# Substitutions in a nanobody against a Rhodococcus TIGR03086 family metal-binding protein

Target, a TIGR03086 family metal-binding protein from unclassified Rhodococcus: MTAPEQIDPRPIYRGATDWVTTLLRAVREDQHTLSTPCDEFDVLELSSHLVGTGGRIIAIAELGSPDSVSPISPDHDADTYARLADRAQQAWADDALLDKSIAGPWGESTGRFALWAYTNEALVHGWDLAVAIGQP

Starting nanobody, numbered sequentially along the chain: EVQLVESGGGLVQAGGSLRLSCVASGIGSGMKKAAWYRQPPGNERDWVATISRGNIFYADSVKGRFTVSRDNAKNTLYLQMNSLEPEDTATYYCWDMQNKIWGQGTLVTVSS

Predicted structure:
Amino acid sequence: MTAPEQIDPRPIYRGATDWVTTLLRAVREDQHTLSTPCDEFDVLELSSHLVGTGGRIIAIAELGSPDSVSPISPDHDADTYARLADRAQQAWADDALLDKSIAGPWGESTGRFALWAYTNEALVHGWDLAVAIGQP
Amino acid sequence: EVQLVESGGGLVQAGGSLRLSCVASGIGSGMKKAAWYRQPPGNERDWVATISRGNIFYADSVKGRFTVSRDNAKNTLYLQMNSLEPEDTATYYCWDMQNKIWGQGTLVTVSS
């Protein structure tokens, strides 16, 4: 990723979180203990992780660090995730945040890089969840 | 009935150590998915550490100083806190992810 050609990740993040929201709505309670392609997580844990990352990207925008938000959320439901996705769009509305220096799990980076990385998290773990619950 | 009770809080000087305990009752399989949170005076609860299926995650602010462990025979989750700083002053809560139950909290005060 180079500075002159940096793509705005916000519309892509919106699409990824819309998709993950549909997956979370499809999870049934009797599926919570199913294994996922991610060895570290069953379905319940993966759902909680998706919600956690949804909150962490907001904390990056508002607080400059995801540190105060668990990567494994107390919540795992689709409505919580959808509200966080909407809040993330509002929290990242300021274009200046995309170029701001921000600390993250990868070390210091830009807000653009962080949001792209969280988009990738949503897509990769969305796929893990879809496979586990038998969704496309 | 699931209940969580934290203990081990108290007053400690900066640089000191404390070990917090969270004893769970009514949980058949122990606390497999649990977390520690803390609420500094006048602030919201902040995440400290999470244990999930043996994977342990720590907030960067406590990494290297705090250690989570678990004793399944005693249904107890521990938080060993070393090299305490005044910024660690807070009420510490344990949380059971599966049952969505919070403990009542234990106060830790770190004086300079």
């Amino acid at each position: 990723m180079t500075a002159p050609e940096q793509i705005d990740p916000r519309p892509i993040y919106r699409g990824a979180t819309d998709w993950v929201t549909t997956l979370l709505r499809a999870v049934r309670e009797d599926q919570h203990t199913l294994s996922t392609p991610c060895d570290e997580f069953d379905v319940l844990e993966l759902s909680s992780h998706l919600v956690g990352t949804g909150g962490r990207i907001i904390a990056i925008a508002e607080l400059g660090s995801p540190d105060s938000v668990s990567p494994i959320s107390p919540d795992h439901d689709a409505d919580t995730y959808a509200r966080l996705a909407d809040r993330a769009q509002q929290a990242w509305a300021d274009d200046a945040l995309l170029d701001k220096s921000i600390a993250g799990p990868w070390g210091e980076s830009t807000g653009r890089f962080a949001l792209w990385a969280y988009t990738n998290e949503a897509l990769v773990h969305g796929w893990d969840l879809a496979v586990a619950i038998g969704q496309p | 009935e699931v209940q969580l009770v934290e203990s081990g809080g108290g007053l400690v000087q900066a640089g000191g150590s404390l070990r917090l305990s969270c004893v769970a009752s009514g949980i058949g399989s122990g606390m497999k998915k649990a977390a520690w949170y803390r609420q500094p005076p006048g602030n919201e609860r902040d995440w400290v550490a999470t244990i999930s299926r043996g994977n342990i995650f720590y907030a960067d602010s406590v990494k290297g100083r705090f250690t989570v462990s678990r004793d399944n025979a005693k249904n107890t989750l521990y938080l060993q806190m070393n090299s305490l700083e005044p910024e660690d002053t807070a009420t510490y809560y344990c949380w059971d992810m599966q049952n969505k139950i919070w403990g009542q909290g234990t106060l830790v005060t770190v004086s300079s």

All structures and binding outcomes here are computed predictions, with no affinity measurements behind them.

## 1. N55V

Given N55V, the binder was predicted to bind worse than the starting design, which remained the template for further substitutions. N55, in the binder's CDR2, had only grazed the target's E40. The valine mutant could not be placed on the target with confidence, and so faint an original contact does little to explain why.

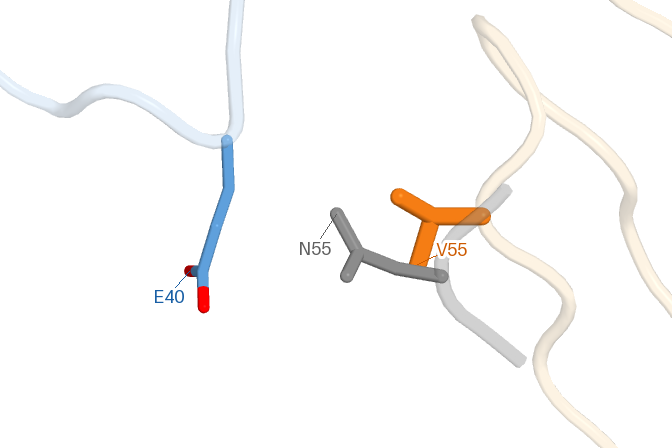
N55V near target E40, with the old side chain in gray, the new one in orange and target residues in blue. Throughout, dashed lines are the polar contacts of just the one model drawn; only those that persist from model to model count as bonds in the text.

## 2. N55E

As a result of N55E, predicted affinity was neither appreciably gained nor lost, and the template was kept. The glutamate made no lasting target contact. Nearby, binder R53 picked up contacts with target E40, while binder S52 lost its hydrogen bond to target E45. Since glutamate was tolerated and valine was not, position 55 may prefer a polar side chain.

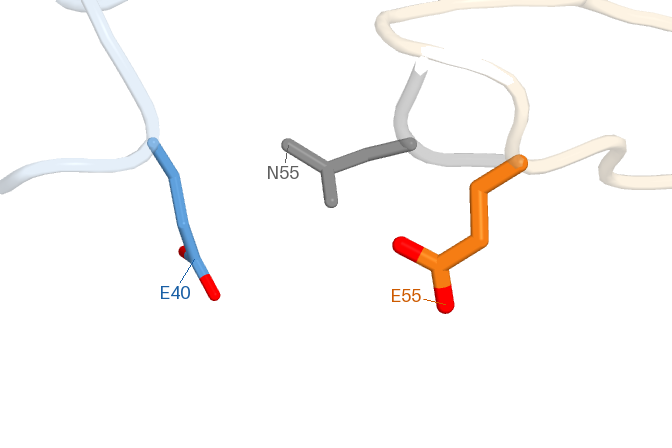
N55E near target E40.

## 3. S52T

Carrying S52T, the modelled complex appeared about as stable as the template's, and the substitution was not adopted. The CDR2 serine had hydrogen-bonded to E45 on a target helix. Threonine, with its extra methyl group, instead packed against target E45 and I72, while binder K33 and R53 lost their salt bridges to E45. The added packing may have offset the lost polar contacts.

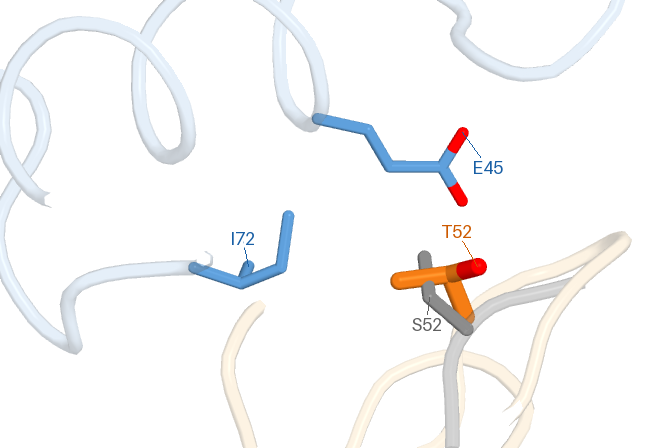
S52T with target E45 and I72.

## 4. M97S

The M97S mutant's predicted affinity decreased, leaving the template unchanged. M97, in the binder's CDR3, had rested against I72 in a target loop, and with serine no reliable binding geometry emerged. A short, polar side chain probably could not replace methionine's nonpolar contact.

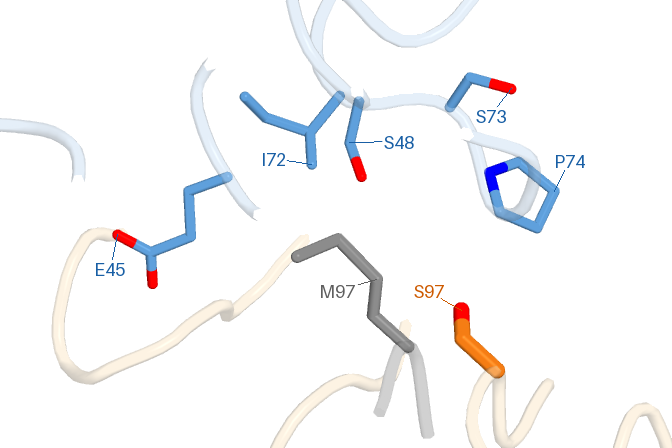
M97S with target E45, S48, I72, S73 and P74.

## 5. R53G

With R53G installed, the binder was predicted to be roughly equivalent to the template, which was retained. The CDR2 arginine had packed against target E45 and formed a salt bridge with it, whereas glycine only brushed target E40 and E45. Binder M97 gained packing on target L44, and binder D60 and S61 lost hydrogen bonds to target D67. The arginine's salt bridge thus seemed dispensable, a reminder that an attractive-looking contact need not contribute much.

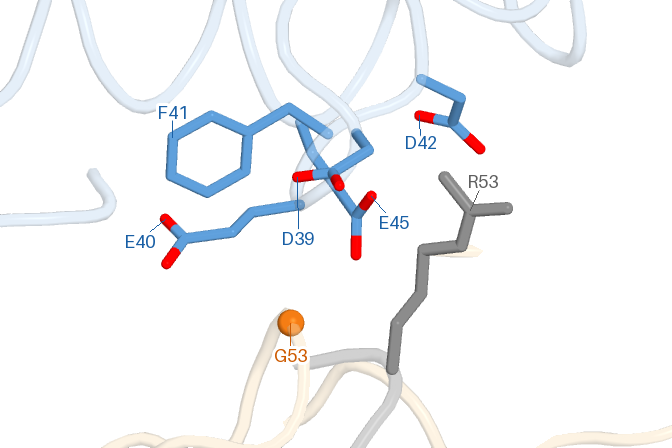
R53G beside the target stretch from D39 to D42, and E45.

## 6. K100N

Given K100N, the binder was expected to bind less well, so the template stood. K100, in CDR3, had lain just within reach of target P74 and H76, and the asparagine mutant's placement was uncertain. Those slight contacts do not account for the loss, although lysine's length and positive charge may be useful near an acidic target surface.

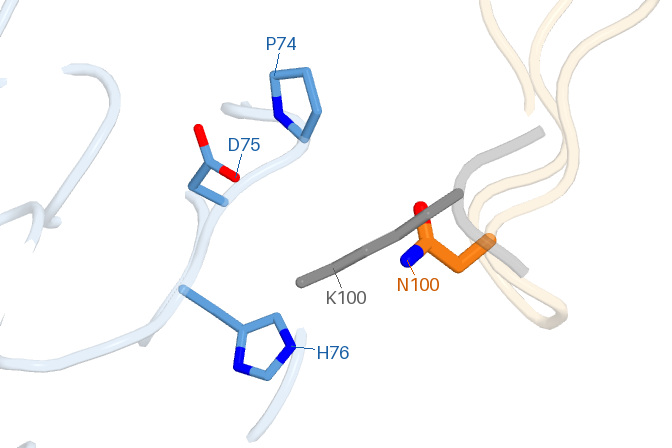
K100N with target P74, D75 and H76.

## 7. M97L

As a result of M97L, predicted affinity was gained, and this mutant became the template. Where methionine had leaned on target I72, leucine packed against L44, E45 and S48 on the target helix. Its compact, branched side chain plausibly suited the surface formed by L44 and the neighboring side-chain carbons.

Elsewhere, binder K100 gained a salt bridge with target E29, and binder R53 a hydrogen bond to the backbone of target E40, although some hydrogen bonds to target D67 and S68 were lost. The benefit may therefore have extended beyond leucine's own contacts.

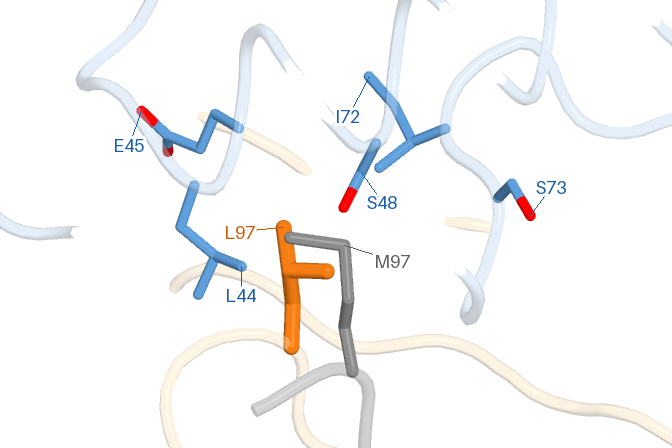
M97L with target L44, E45, S48, I72 and S73.

## 8. L97Y

Carrying L97Y, the modelled complex appeared less stable than that of the template, which kept its leucine. Tyrosine gave up the packing on target L44, E45 and S48, instead lying against target I72 and hydrogen-bonding to its backbone. Binder K33 also lost its salt bridge with target D42. The new hydrogen bond apparently did not repay these losses.

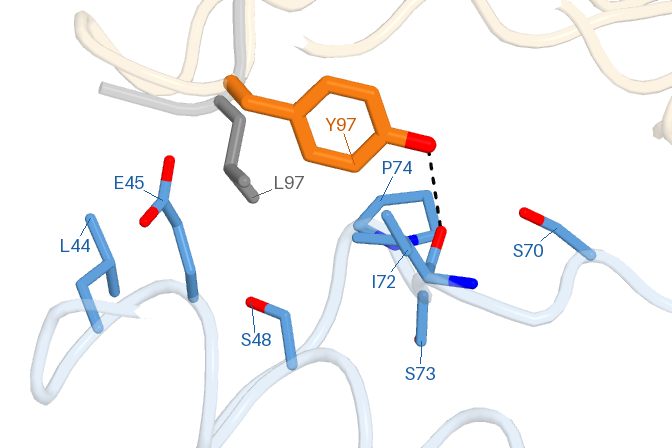
L97Y with target L44, E45, S48 and I72 among the residues drawn.

## 9. L97F

The L97F mutant's predicted affinity decreased sharply, and it was discarded. Leucine's seat on the target helix gave way to a complex that could not be modelled confidently. Phenylalanine is also hydrophobic, so its rigid, bulky ring was the likelier problem. Unlike tyrosine, it also had no hydroxyl to offer in compensation.

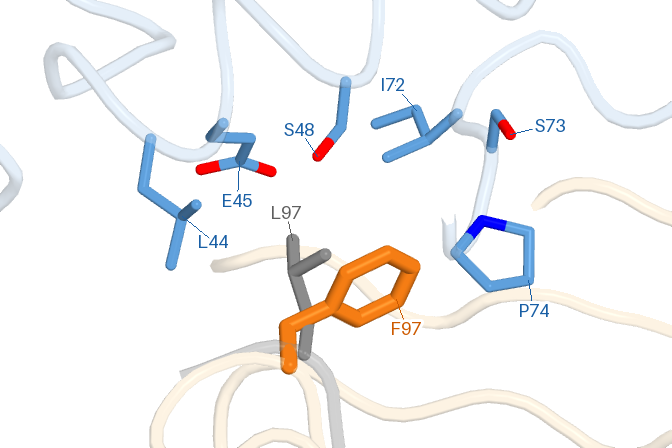
L97F with target L44, E45, S48, I72, S73 and P74.

## 10. L97K

With L97K installed, the binder was predicted to be far inferior, and leucine stayed. No dependable arrangement on the target was found. Lysine might seem a natural partner for target E45, but leucine had been packing against that residue and its neighbors L44 and S48. Putting a charge into such a close contact probably carried a cost for shedding water.

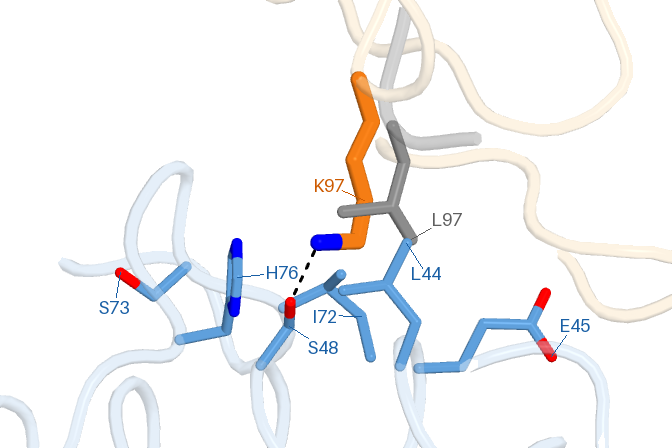
L97K with target L44, E45, S48, I72, S73 and H76.

## 11. T50L

Given T50L, the binder was predicted to bind worse, and the template was unchanged. T50, in CDR2, had hydrogen-bonded to target S70 and packed on I72. Leucine, which has no hydroxyl, packed on target F41, E45 and I72, and the binder shifted position. New hydrogen bonds formed to target S70 and I72, but binder framework residue W47 lost its packing along target S68, V69 and S70. The larger side chain seemed to gain local contact at the expense of the wider fit.

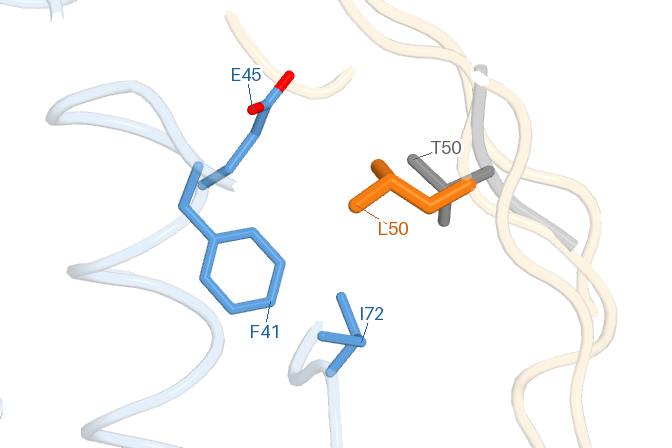
T50L with target F41, E45 and I72, the old binder laid onto the new pose.

## 12. L97A

As a result of L97A, much predicted affinity was lost, so the template remained. The mutant had no trustworthy bound structure. Alanine's lone methyl group was presumably too short to cover target L44, E45 and S48 as leucine had, suggesting that the site needed sufficient volume as well as nonpolar character.

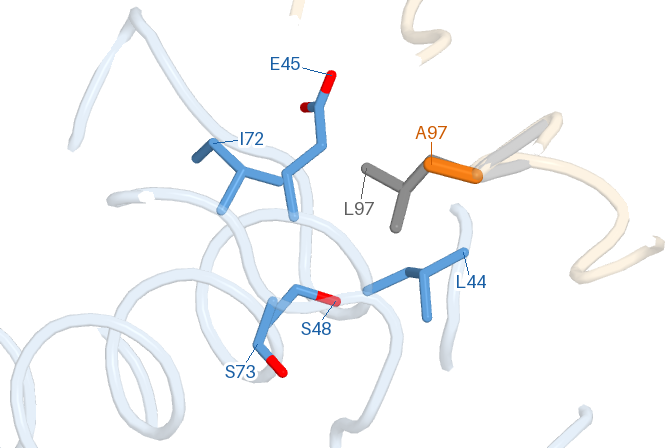
L97A with target L44, E45, S48, I72 and S73, the mutant laid onto the template's pose.

## 13. W95Y

Carrying W95Y, the complex was predicted to be much less stable, and tryptophan was retained. W95, in CDR3, had packed against target P74, whereas the tyrosine mutant's position on the target was unresolved. Proline rings sit well on aromatic faces, and tryptophan's broader face may have supplied coverage that tyrosine could not.

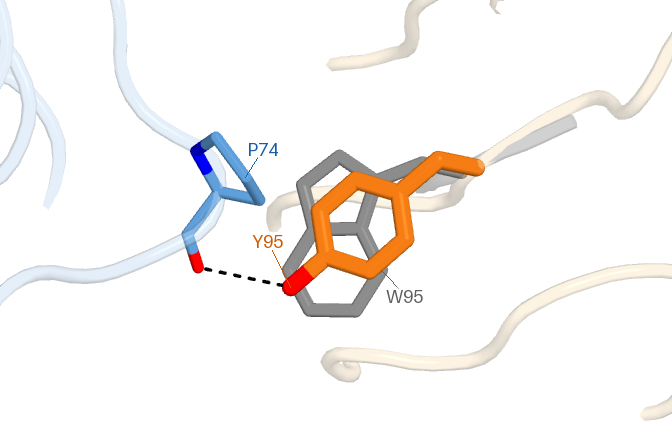
W95Y with target P74.

## 14. F57Y

The F57Y mutant's predicted affinity increased, making it the new template, with L97 carried along. This CDR2 position packed against target P71 both before and after the substitution. The aromatic contact with proline was thus preserved, but the added hydroxyl had no identified target partner, so the contacts leave the gain unexplained.

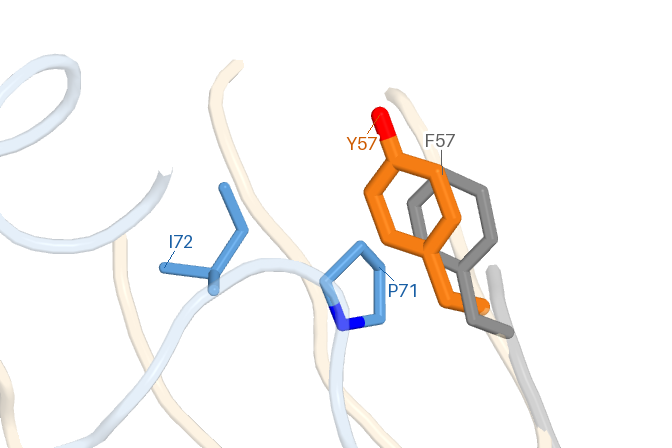
F57Y with target P71 and I72.

## 15. Q98R

With Q98R installed, the binder was predicted to be far superior, and R98 joined Y57 and L97 in the template. The CDR3 glutamine had scarcely reached target L44. Arginine formed salt bridges with target D42 and E45, and its long side chain and broad, positively charged tip probably suited these neighboring carboxylates well.

Other binder residues changed partners. K33, in CDR1, lost its salt bridge to target D42 but hydrogen-bonded to the E40 backbone and packed on F41 and I72, while R53 let go of target E45. In effect, R98 took over those acidic partners.

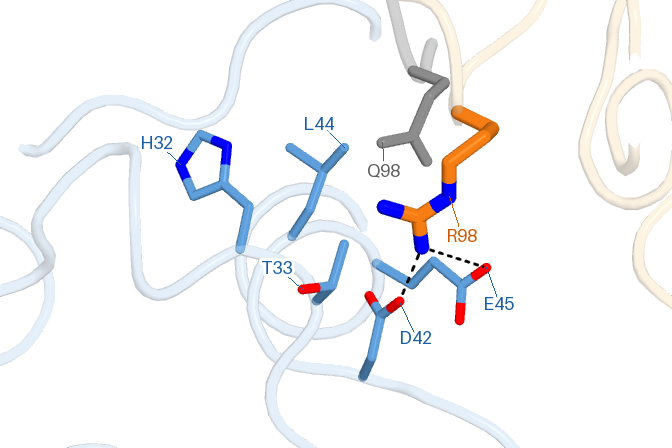
Q98R with target H32, T33, D42, L44 and E45.

## 16. L97F

Given L97F, now alongside Y57 and R98, the binder was predicted to bind far worse than the template, which again kept leucine. Phenylalanine packed on target I72 and S73 rather than on L44, E45 and S48, and binder K33 lost its packing on target F41 and I72. Like tyrosine earlier, the ring settled against the loop, suggesting that it fitted poorly against the helix.

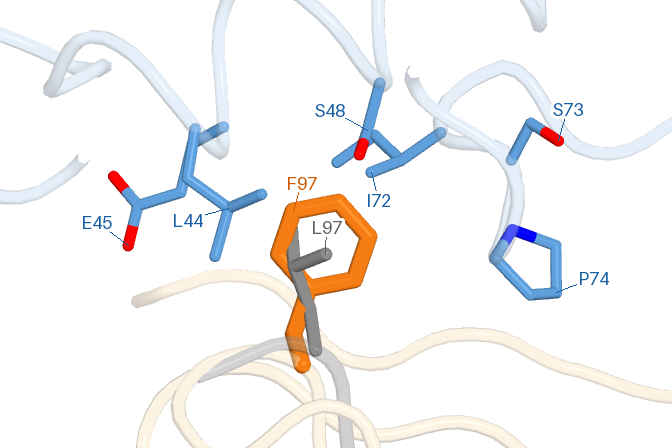
L97F with target L44, E45, S48, I72, S73 and P74.

## 17. Y58K

As a result of Y58K, predicted affinity was essentially neither gained nor lost, and the tyrosine was kept. Both side chains at this CDR2 position made only glancing contact with target D67, and binder K63 lost its packing on that residue. Lysine formed no salt bridge, which suggests that an added positive charge does little unless it is placed to meet a partner.

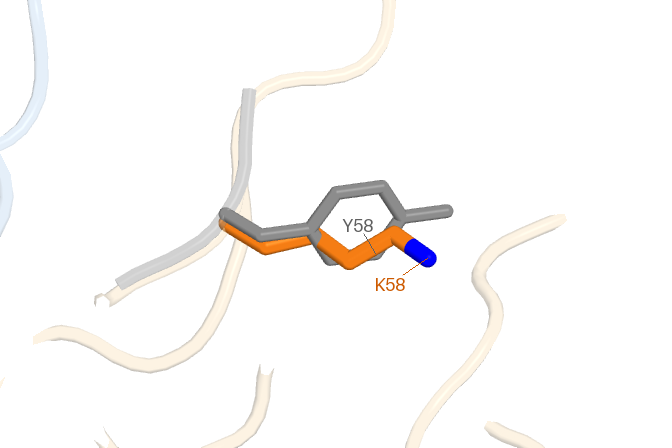
Y58K, with no target residue close enough to be drawn.

## 18. L97P

Carrying L97P, the modelled complex appeared far less stable, and the template stood. Proline kept only a marginal contact with target L44 in place of leucine's packing on the helix. Binder R53 regained a salt bridge to target E45 and binder K100 hydrogen-bonded to target H76, but binder K33 and W47 lost packing. Proline's short reach was a likely cause, and its constrained backbone may also have disturbed CDR3.

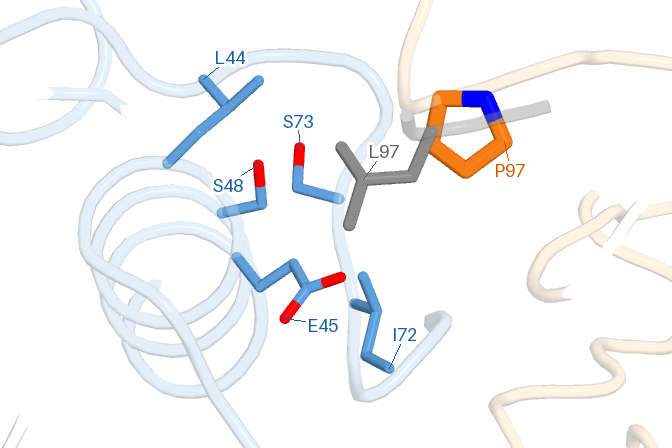
L97P with target L44, E45, S48, I72 and S73.

## What the predictions favor

The best design came from mutant 15 and carried F57Y, M97L and Q98R. It was predicted to bind far better than the starting nanobody, with a confidently modelled interface.

Final sequence: EVQLVESGGGLVQAGGSLRLSCVASGIGSGMKKAAWYRQPPGNERDWVATISRGNIYYADSVKGRFTVSRDNAKNTLYLQMNSLEPEDTATYYCWDLRNKIWGQGTLVTVSS

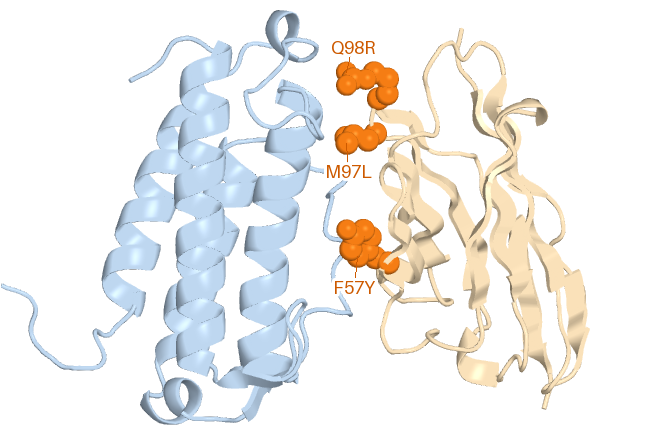
The final complex, with the target in pale blue, the binder in pale orange and the side chains that differ from the start as orange spheres.

Around the target's helix, the predictions favor leucine at binder position 97, packed on L44, E45 and S48, and arginine at 98, paired with D42 and E45. They also favor keeping lysine at 100, which in the final model formed a salt bridge with target E29 and a hydrogen bond to H32.

Along the target loop from D67 to P74, they favor aromatic packing, with binder W95 on I72, S73 and P74 and binder Y57 on P71, together with the small, hydrogen-bonding T50 at target S70. Binder W47 lined this loop, K63 paired with target D67 and K33 contacted target E40, F41, E45 and I72, but these positions were never varied.

The predictions argue against small, aromatic, lysine or proline side chains at binder position 97, and against tyrosine at 95, leucine at 50, valine at 55 and asparagine at 100. Positions 52, 53 and 58 tolerated the substitutions tried without benefit. Overall, the models favor a well-sized aliphatic side chain on the helix, aromatic faces on the loop's prolines, and positive charge placed where it reaches the target's carboxylates.